Client: The target is odorant-binding protein 5 from Microplitis.

Target sequence: MKNFVVIVILALYFTATTESLQEIMNTFQKARLEVRAPCLHLLSNETLTTLKTRRHLDNPEIRCFKACLMERQGYLKDNKIFIDEYEKLIDVNLKRIKELNMKFARACVNEAEKSENKCELAHNYNRCILHQTRKHYNQTAEENDENQNQHL

Starting binder sequence: MTEELKEALTQSTVEEILEYAEKIDDGADAVAFLMETAVLHKEKGKSEESVEGIKDVAQGGILQELLA

Predicted starting complex, target first:
């Protein structure tokens, strides 16, 4: 079983029980480092140092680094996102969690594939996923506020 | 986590918790924050919708850190 799948299963197990948060986070950190290690050669020392303190850093090296991650996970090849391979990576036995993440992915694939190269594709895909996430939770909050105002 | 922070997070919406997480510089620390907050909401007896929403955001954070 790939480390990514193990981490997703552990995160779901964590959300069902709360007995070993530290152990789950240690396992996540190890998997995160293992997934990233083969692609770290794409980053200069300057970018590596800055990335330790700025999660949302964006430069040409970061874009290609993300493409390398996506390729090594098996769902990016030849400027295309293979949505079925992506689904296998996030298949975690909880239909709602999988469905939400697949909704975001399907919303972003076609636009991201218009990119000129894999590095831009990776950047545009990941930015779109973040936008879909914010839109989903912001839209829910706005609907609740509107309902409250209707009753005032 | 301090008691003052716990109280503030207990009163926060999923969107507000997401905004807090986005300001955390380290992606793994952001995931830890989301998981701790989900535990806090479950312990405080918050709605199942609130707990599941924070879990969904934590899941998305894990996927982002591993895939991107």

Consultant: None of these binders has been made or tested, so every structure and binding effect here is a prediction.

Client: What does L63S/L66I do to the binder?

Consultant: It is strongly disfavored by the calculation. In the starting design, L63 rests against target I90 and N101, and L66 against target F28, A31 and R32. Serine offers little nonpolar surface and isoleucine branches nearer the backbone, so either could spoil the fit. The candidate has no reliable pose to tell us which.

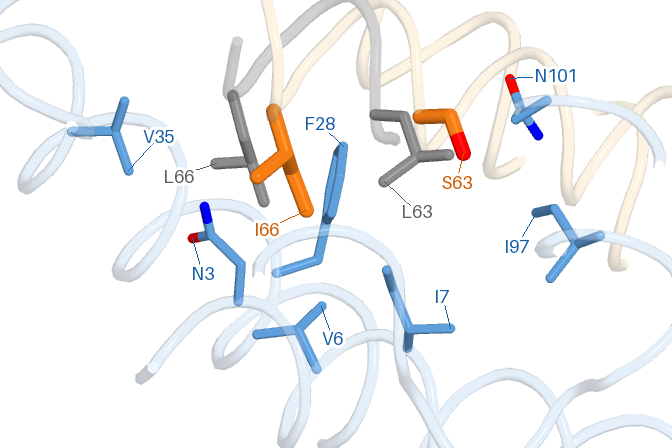
Binder mutations L63S/L66I near target F28, V35, I97 and N101, with old side chains gray, new ones orange and target residues blue. In every panel, a dashed line is a polar contact in that particular model; the text goes by what most predictions agree on, which may be fewer bonds.

Client: How about V57I/L63F?

Consultant: That is a far poorer predicted binder, with no dependable placement. Binder V57 normally touches target Y137. Both mutations stay hydrophobic but add bulk, and a rigid ring may not fit where leucine meets target I90.

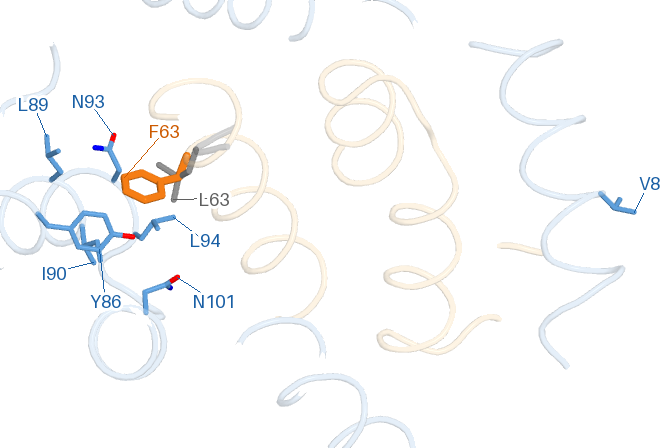
Binder mutation L63F with target Y86, L89, I90 and N101.

Client: And L63K/L66E?

Consultant: The modelled interaction gets much weaker, and the pose becomes uncertain. Both leucines lie against largely nonpolar target surface, where burying a charge would probably be costly.

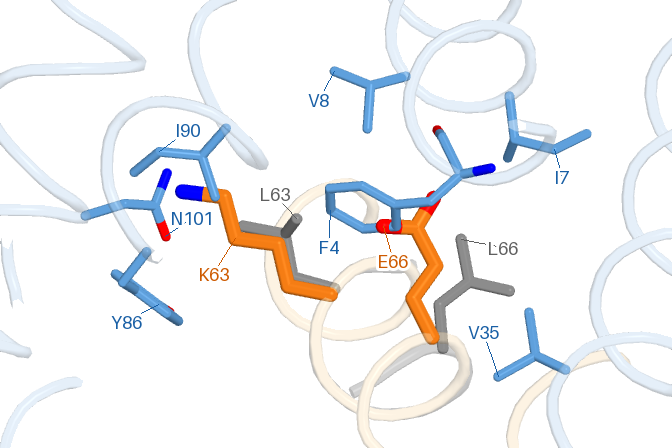
Binder mutations L63K/L66E, overlaid on the earlier pose, with target V35, Y86, I90 and N101.

Client: What happens with L18R/I24E?

Consultant: The pair is predicted to impair binding severely, leaving no credible pose. Binder L18 leans on target R134, which an arginine could repel. Binder I24, in a loop, only grazes target R55, so its contacts say little about the glutamate's role.

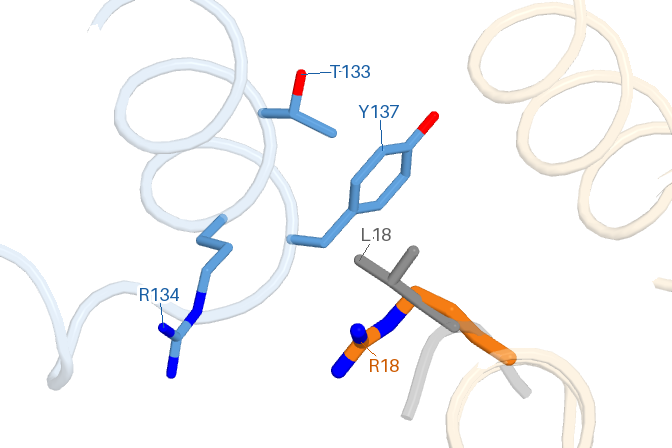
Binder mutation L18R beside target T133, R134 and Y137.

Client: How does E65L/L67M compare?

Consultant: It is far inferior by the score and cannot be placed with confidence. Binder E65 forms salt bridges with target R32 and R36, which leucine cannot do. Binder L67 nestles among target Q73, Y75, Y86 and L89, where the more flexible methionine might also fit less well.

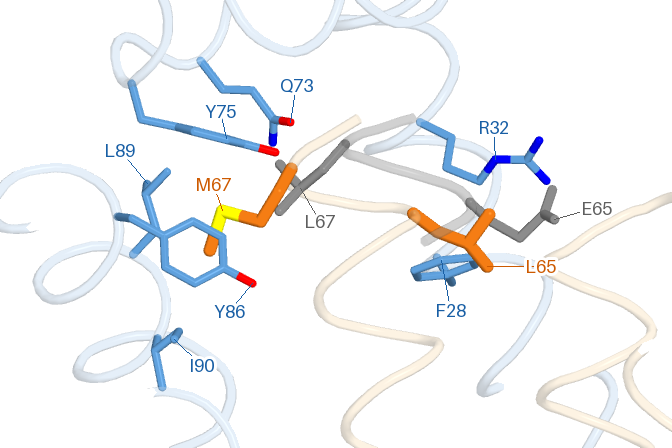
Binder mutations E65L/L67M with target F28, R32, Y75, Y86 and L89.

Client: What about L18M/Q59W?

Consultant: This is a better predicted binder and becomes the running best. M18 keeps leucine's contact with target R134 and also reaches Y137. W59 lies against target I97, as glutamine did, and its broad ring plausibly suits that nonpolar neighbor better. Elsewhere, binder A68 gains contacts with target K66, L69 and N126, while binder A28 leaves target R32 and binder V39 leaves target T18. Neither mutation can be credited alone.

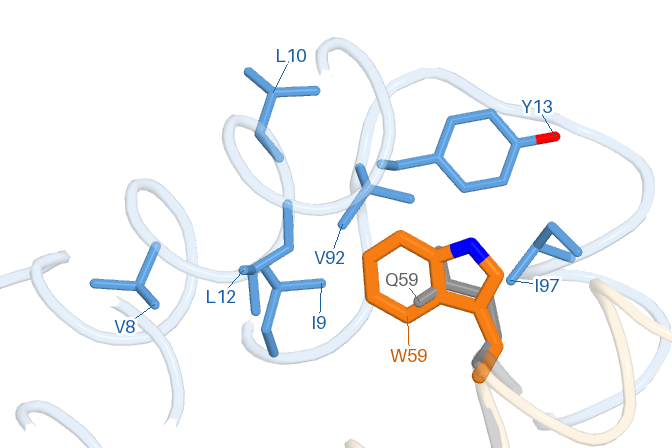
Binder mutation Q59W with target I9, L12, Y13 and I97.

Client: Building on that, what does D25Y/D26V give?

Consultant: A much weaker modelled interaction, without a trustworthy pose. In this binder loop, D25 touches target T53 and shares a backbone hydrogen bond with R55, while D26 forms a salt bridge with target R32. Valine cannot keep that bridge, and the two hydrophobic replacements may reshape the loop.

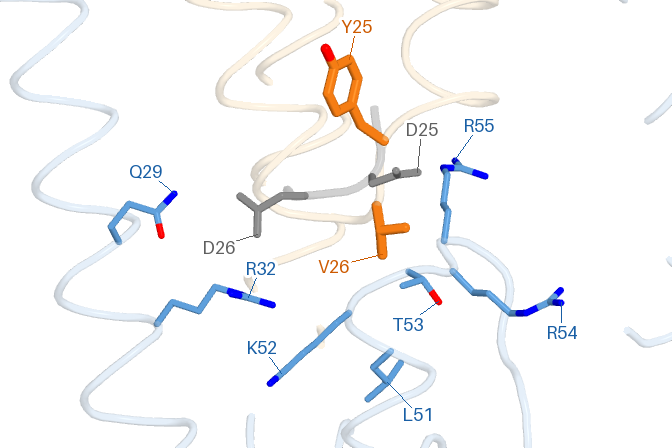
Binder mutations D25Y/D26V near target R32, T53 and R55.

Client: And A30G/E65R?

Consultant: The calculation heavily disfavors it and settles on no pose. Arginine replaces the acid that pairs with target R32 and R36, so repulsion is a likely cause. Binder A30 only brushes target R55, but glycine could loosen its helix.

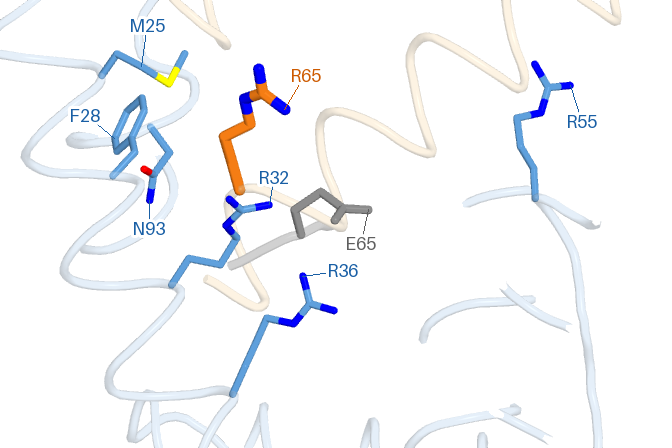
Binder mutation E65R with target F28, R32 and R36.

Client: How does E36W/E65D fare?

Consultant: It is a much poorer predicted binder, again with an unreliable pose. Aspartate keeps the charge of binder E65 but may be too short to reach both target arginines while covering F28. Alternatively, tryptophan may be too bulky where binder E36 just skims target L21.

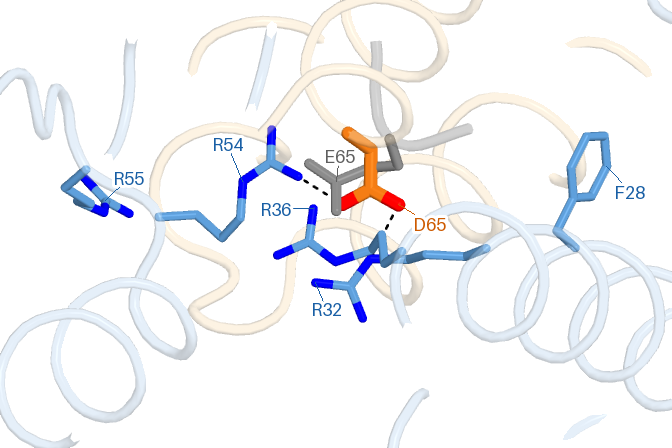
Binder mutation E65D with target F28, R32 and R36.

Client: What is the effect of E22D/L66E?

Consultant: It is predicted to impair binding greatly, and no clear pose emerges. Binder E22 has a salt bridge with target R134 and a backbone hydrogen bond with H56, both of which aspartate might keep. I suspect L66E more, since it puts a charge where leucine covers target F28 and A31.

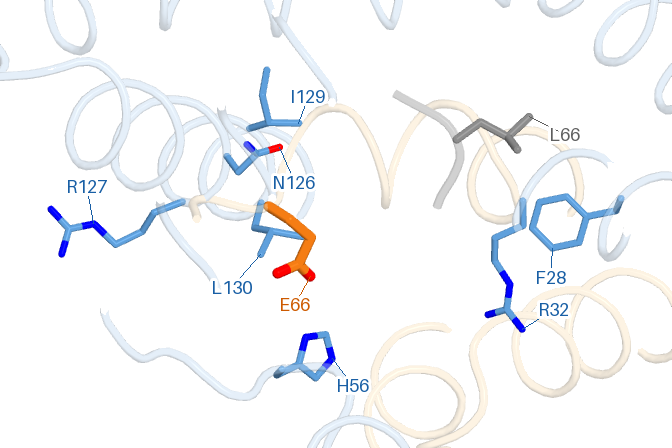
Binder mutation L66E, overlaid on the earlier pose, with target F28 and R32.

Client: What about M35F/G60H?

Consultant: The calculation favors it, so both mutations join the running best. Binder G60 had no consistent contact, whereas H60 fits against target I97, L100, T133 and Y137 and hydrogen-bonds to N101 and Y137. A ring with polar nitrogens seems well suited to that mixed pocket. F35 touches target L21, as methionine did. Binder W59 also gains target L12, though binder L63, L67 and A68 each lose a contact. Histidine is the more visible explanation, but its effect is not isolated.

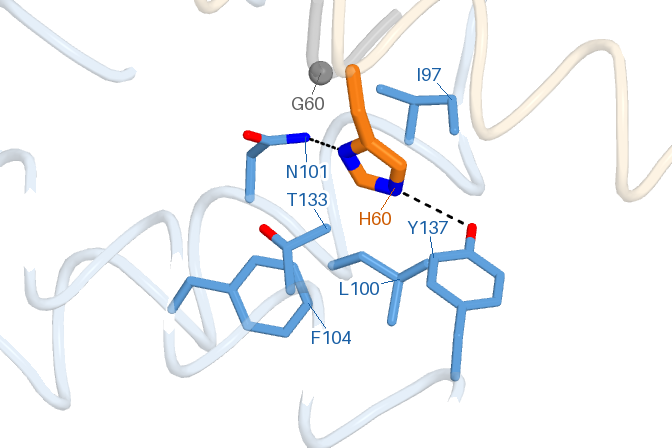
Binder mutation G60H among target I97, L100, N101, T133 and Y137.

Client: And D25T/F35L on that design?

Consultant: It is inferior by the score. T25 preserves the contacts with target T53 and R55, and L35 still meets target L21, so the mutated sites don't readily explain it. Contacts shift elsewhere, with losses that include binder E22's packing against target R134 and binder W59's against target L12.

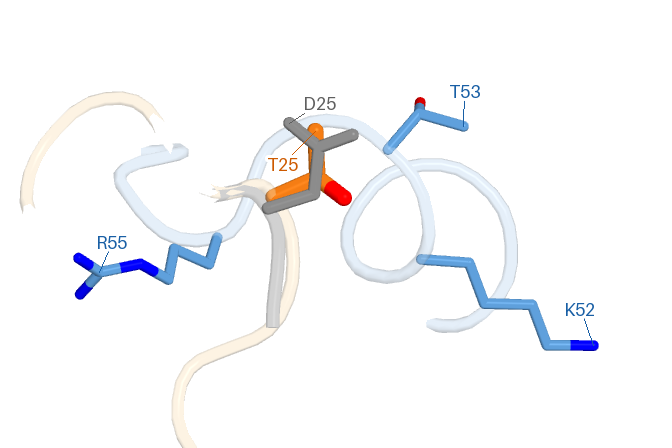
Binder mutation D25T beside target K52, T53 and R55.

Client: How does E15A/V57L do?

Consultant: It is predicted to improve binding and becomes the running best. Binder E15 lay against target Y137, N138 and A141, which alanine hardly reaches. L57 retains valine's contact with target Y137. No new contact explains the gain, although both replacements generally favor helices and may steady the two binder helices they sit in.

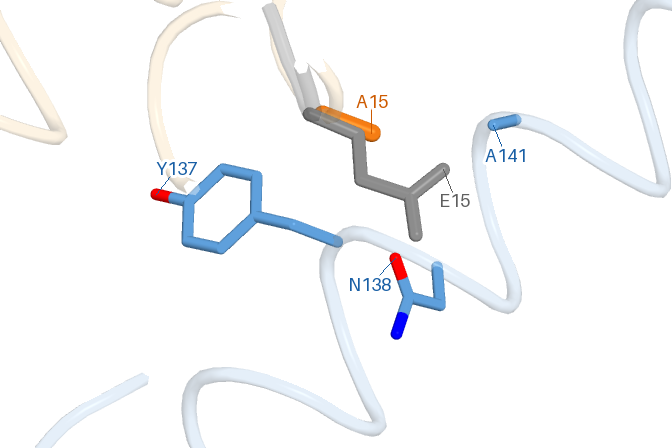
Binder mutation E15A with target Y137, N138 and A141.

Client: What does S12M/E22D change?

Consultant: Predicted binding is about the same, so the running best stays. Binder position 12, in a loop, has no lasting target contact with either residue. D22 loses some packing against target R134 but keeps that salt bridge and the backbone hydrogen bond to H56. This tolerance supports suspecting L66E in the earlier E22D/L66E candidate.

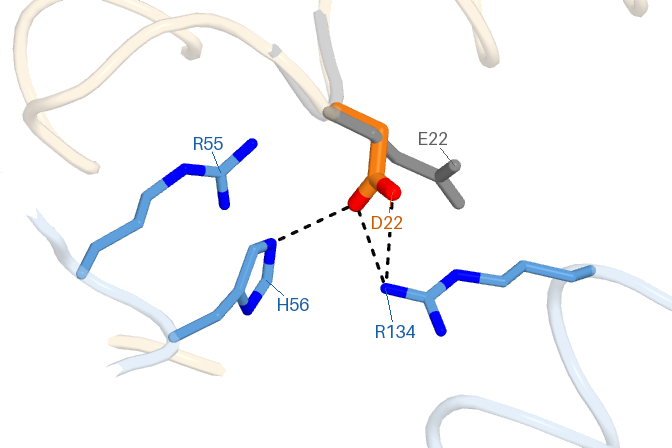
Binder mutation E22D with target R55, H56 and R134.

Client: And F35Q/H60L?

Consultant: The modelled interaction becomes far weaker. Q35 gives up target L21 and only grazes R55. L60 still touches target I97 and L100, but loses T133, Y137 and both of histidine's hydrogen bonds. The binder shifts, pulling its V14 and M18 off target Y137. Putting a polar group at a nonpolar contact and removing one from a mixed pocket could both contribute.

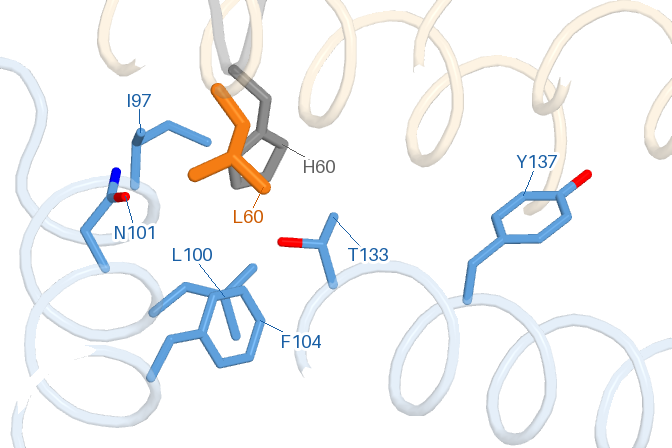
Binder mutation H60L among target I97, L100, N101, T133 and Y137.

Client: How about I62L/Q64F?

Consultant: That is a poorer predicted binder. L62 keeps isoleucine's contact with target F28, and F64 extends from glutamine's partner, target L130, to N126 and I129. However, binder D26 loses its salt bridge with target R32, binder A28 leaves target F28, and binder H60 leaves target T133. The added bulk may gain local contact at the expense of the wider fit.

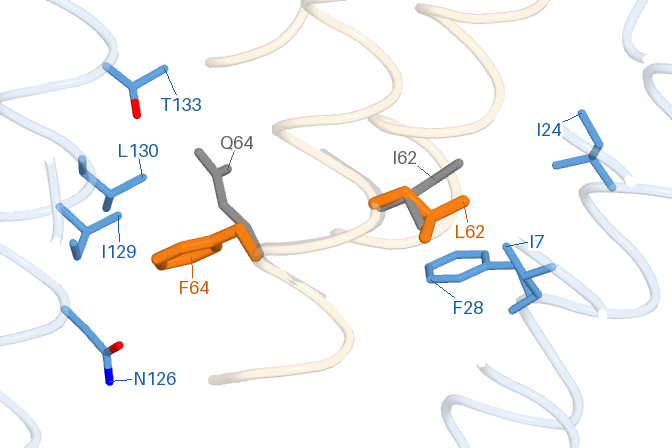
Binder mutations I62L/Q64F with target F28, N126, I129 and L130.

Client: What does W59L/L67E do?

Consultant: It is sharply disfavored by the calculation. Binder W59 spans target L12, Y13, L94 and I97, while leucine reaches only I97. Binder L67 sits against target Y86 and L89 with a backbone hydrogen bond to Y75, whereas glutamate makes only glancing contacts. The pose moves, and binder H60 loses its hydrogen bond to target N101. Both sites probably suffer from reduced hydrophobic coverage.

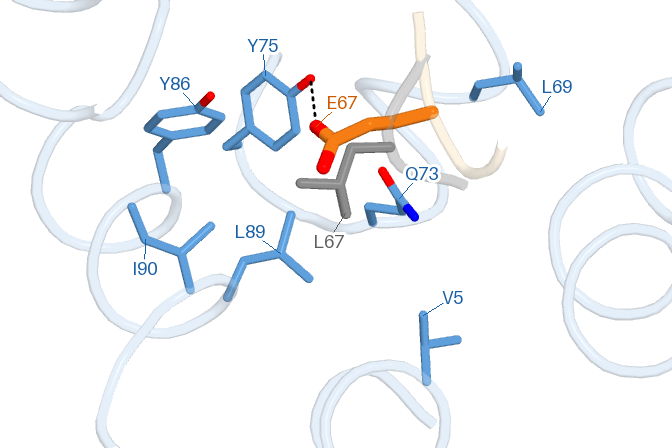
Binder mutation L67E with target L69, Q73, Y75, Y86 and L89.

Client: Which design is best overall?

Consultant: The one carrying E15A/L18M/M35F/V57L/Q59W/G60H. It is a far better predicted binder than the start, with a confidently modelled interface.

Final binder sequence: MTEELKEALTQSTVAEIMEYAEKIDDGADAVAFLFETAVLHKEKGKSEESVEGIKDLAWHGILQELLA

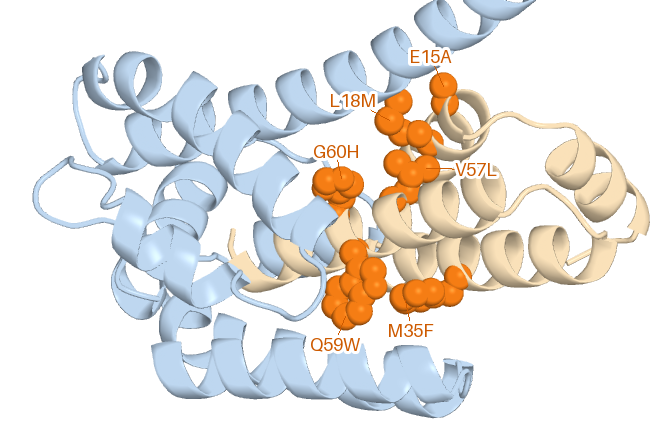
The final complex, with the target pale blue, the binder pale orange and the side chains that differ from the start as orange spheres.

Client: So what does this target want from a binder?

Consultant: The predictions favor a well-fitted, largely hydrophobic C-terminal helix. That means a broad aromatic at binder position 59 for target L12, Y13, L94 and I97, and histidine at 60 to combine packing with hydrogen bonds to target N101 and Y137. They favor keeping leucines at 63, 66 and 67, against target I90, F28 and Y86 respectively, and isoleucine at 62 beside target F28.

Around that helix, they favor nonpolar side chains at binder 14, 18 and 57 for target Y137, and phenylalanine at 35 for target L21. Acids answer the target's arginines: binder E65 pairs with R32 and R36, D26 with R32, E52 and D56 with R96, and either acid at 22 with R134. The binder loop around D25 supplies backbone hydrogen bonds to target R55.

The calculations argue against charges at the three leucine sites, replacing binder E65, making binder D25 and D26 hydrophobic, and adding bulk merely to gain contacts. Because the mutations come in pairs, each single-position preference remains an inference.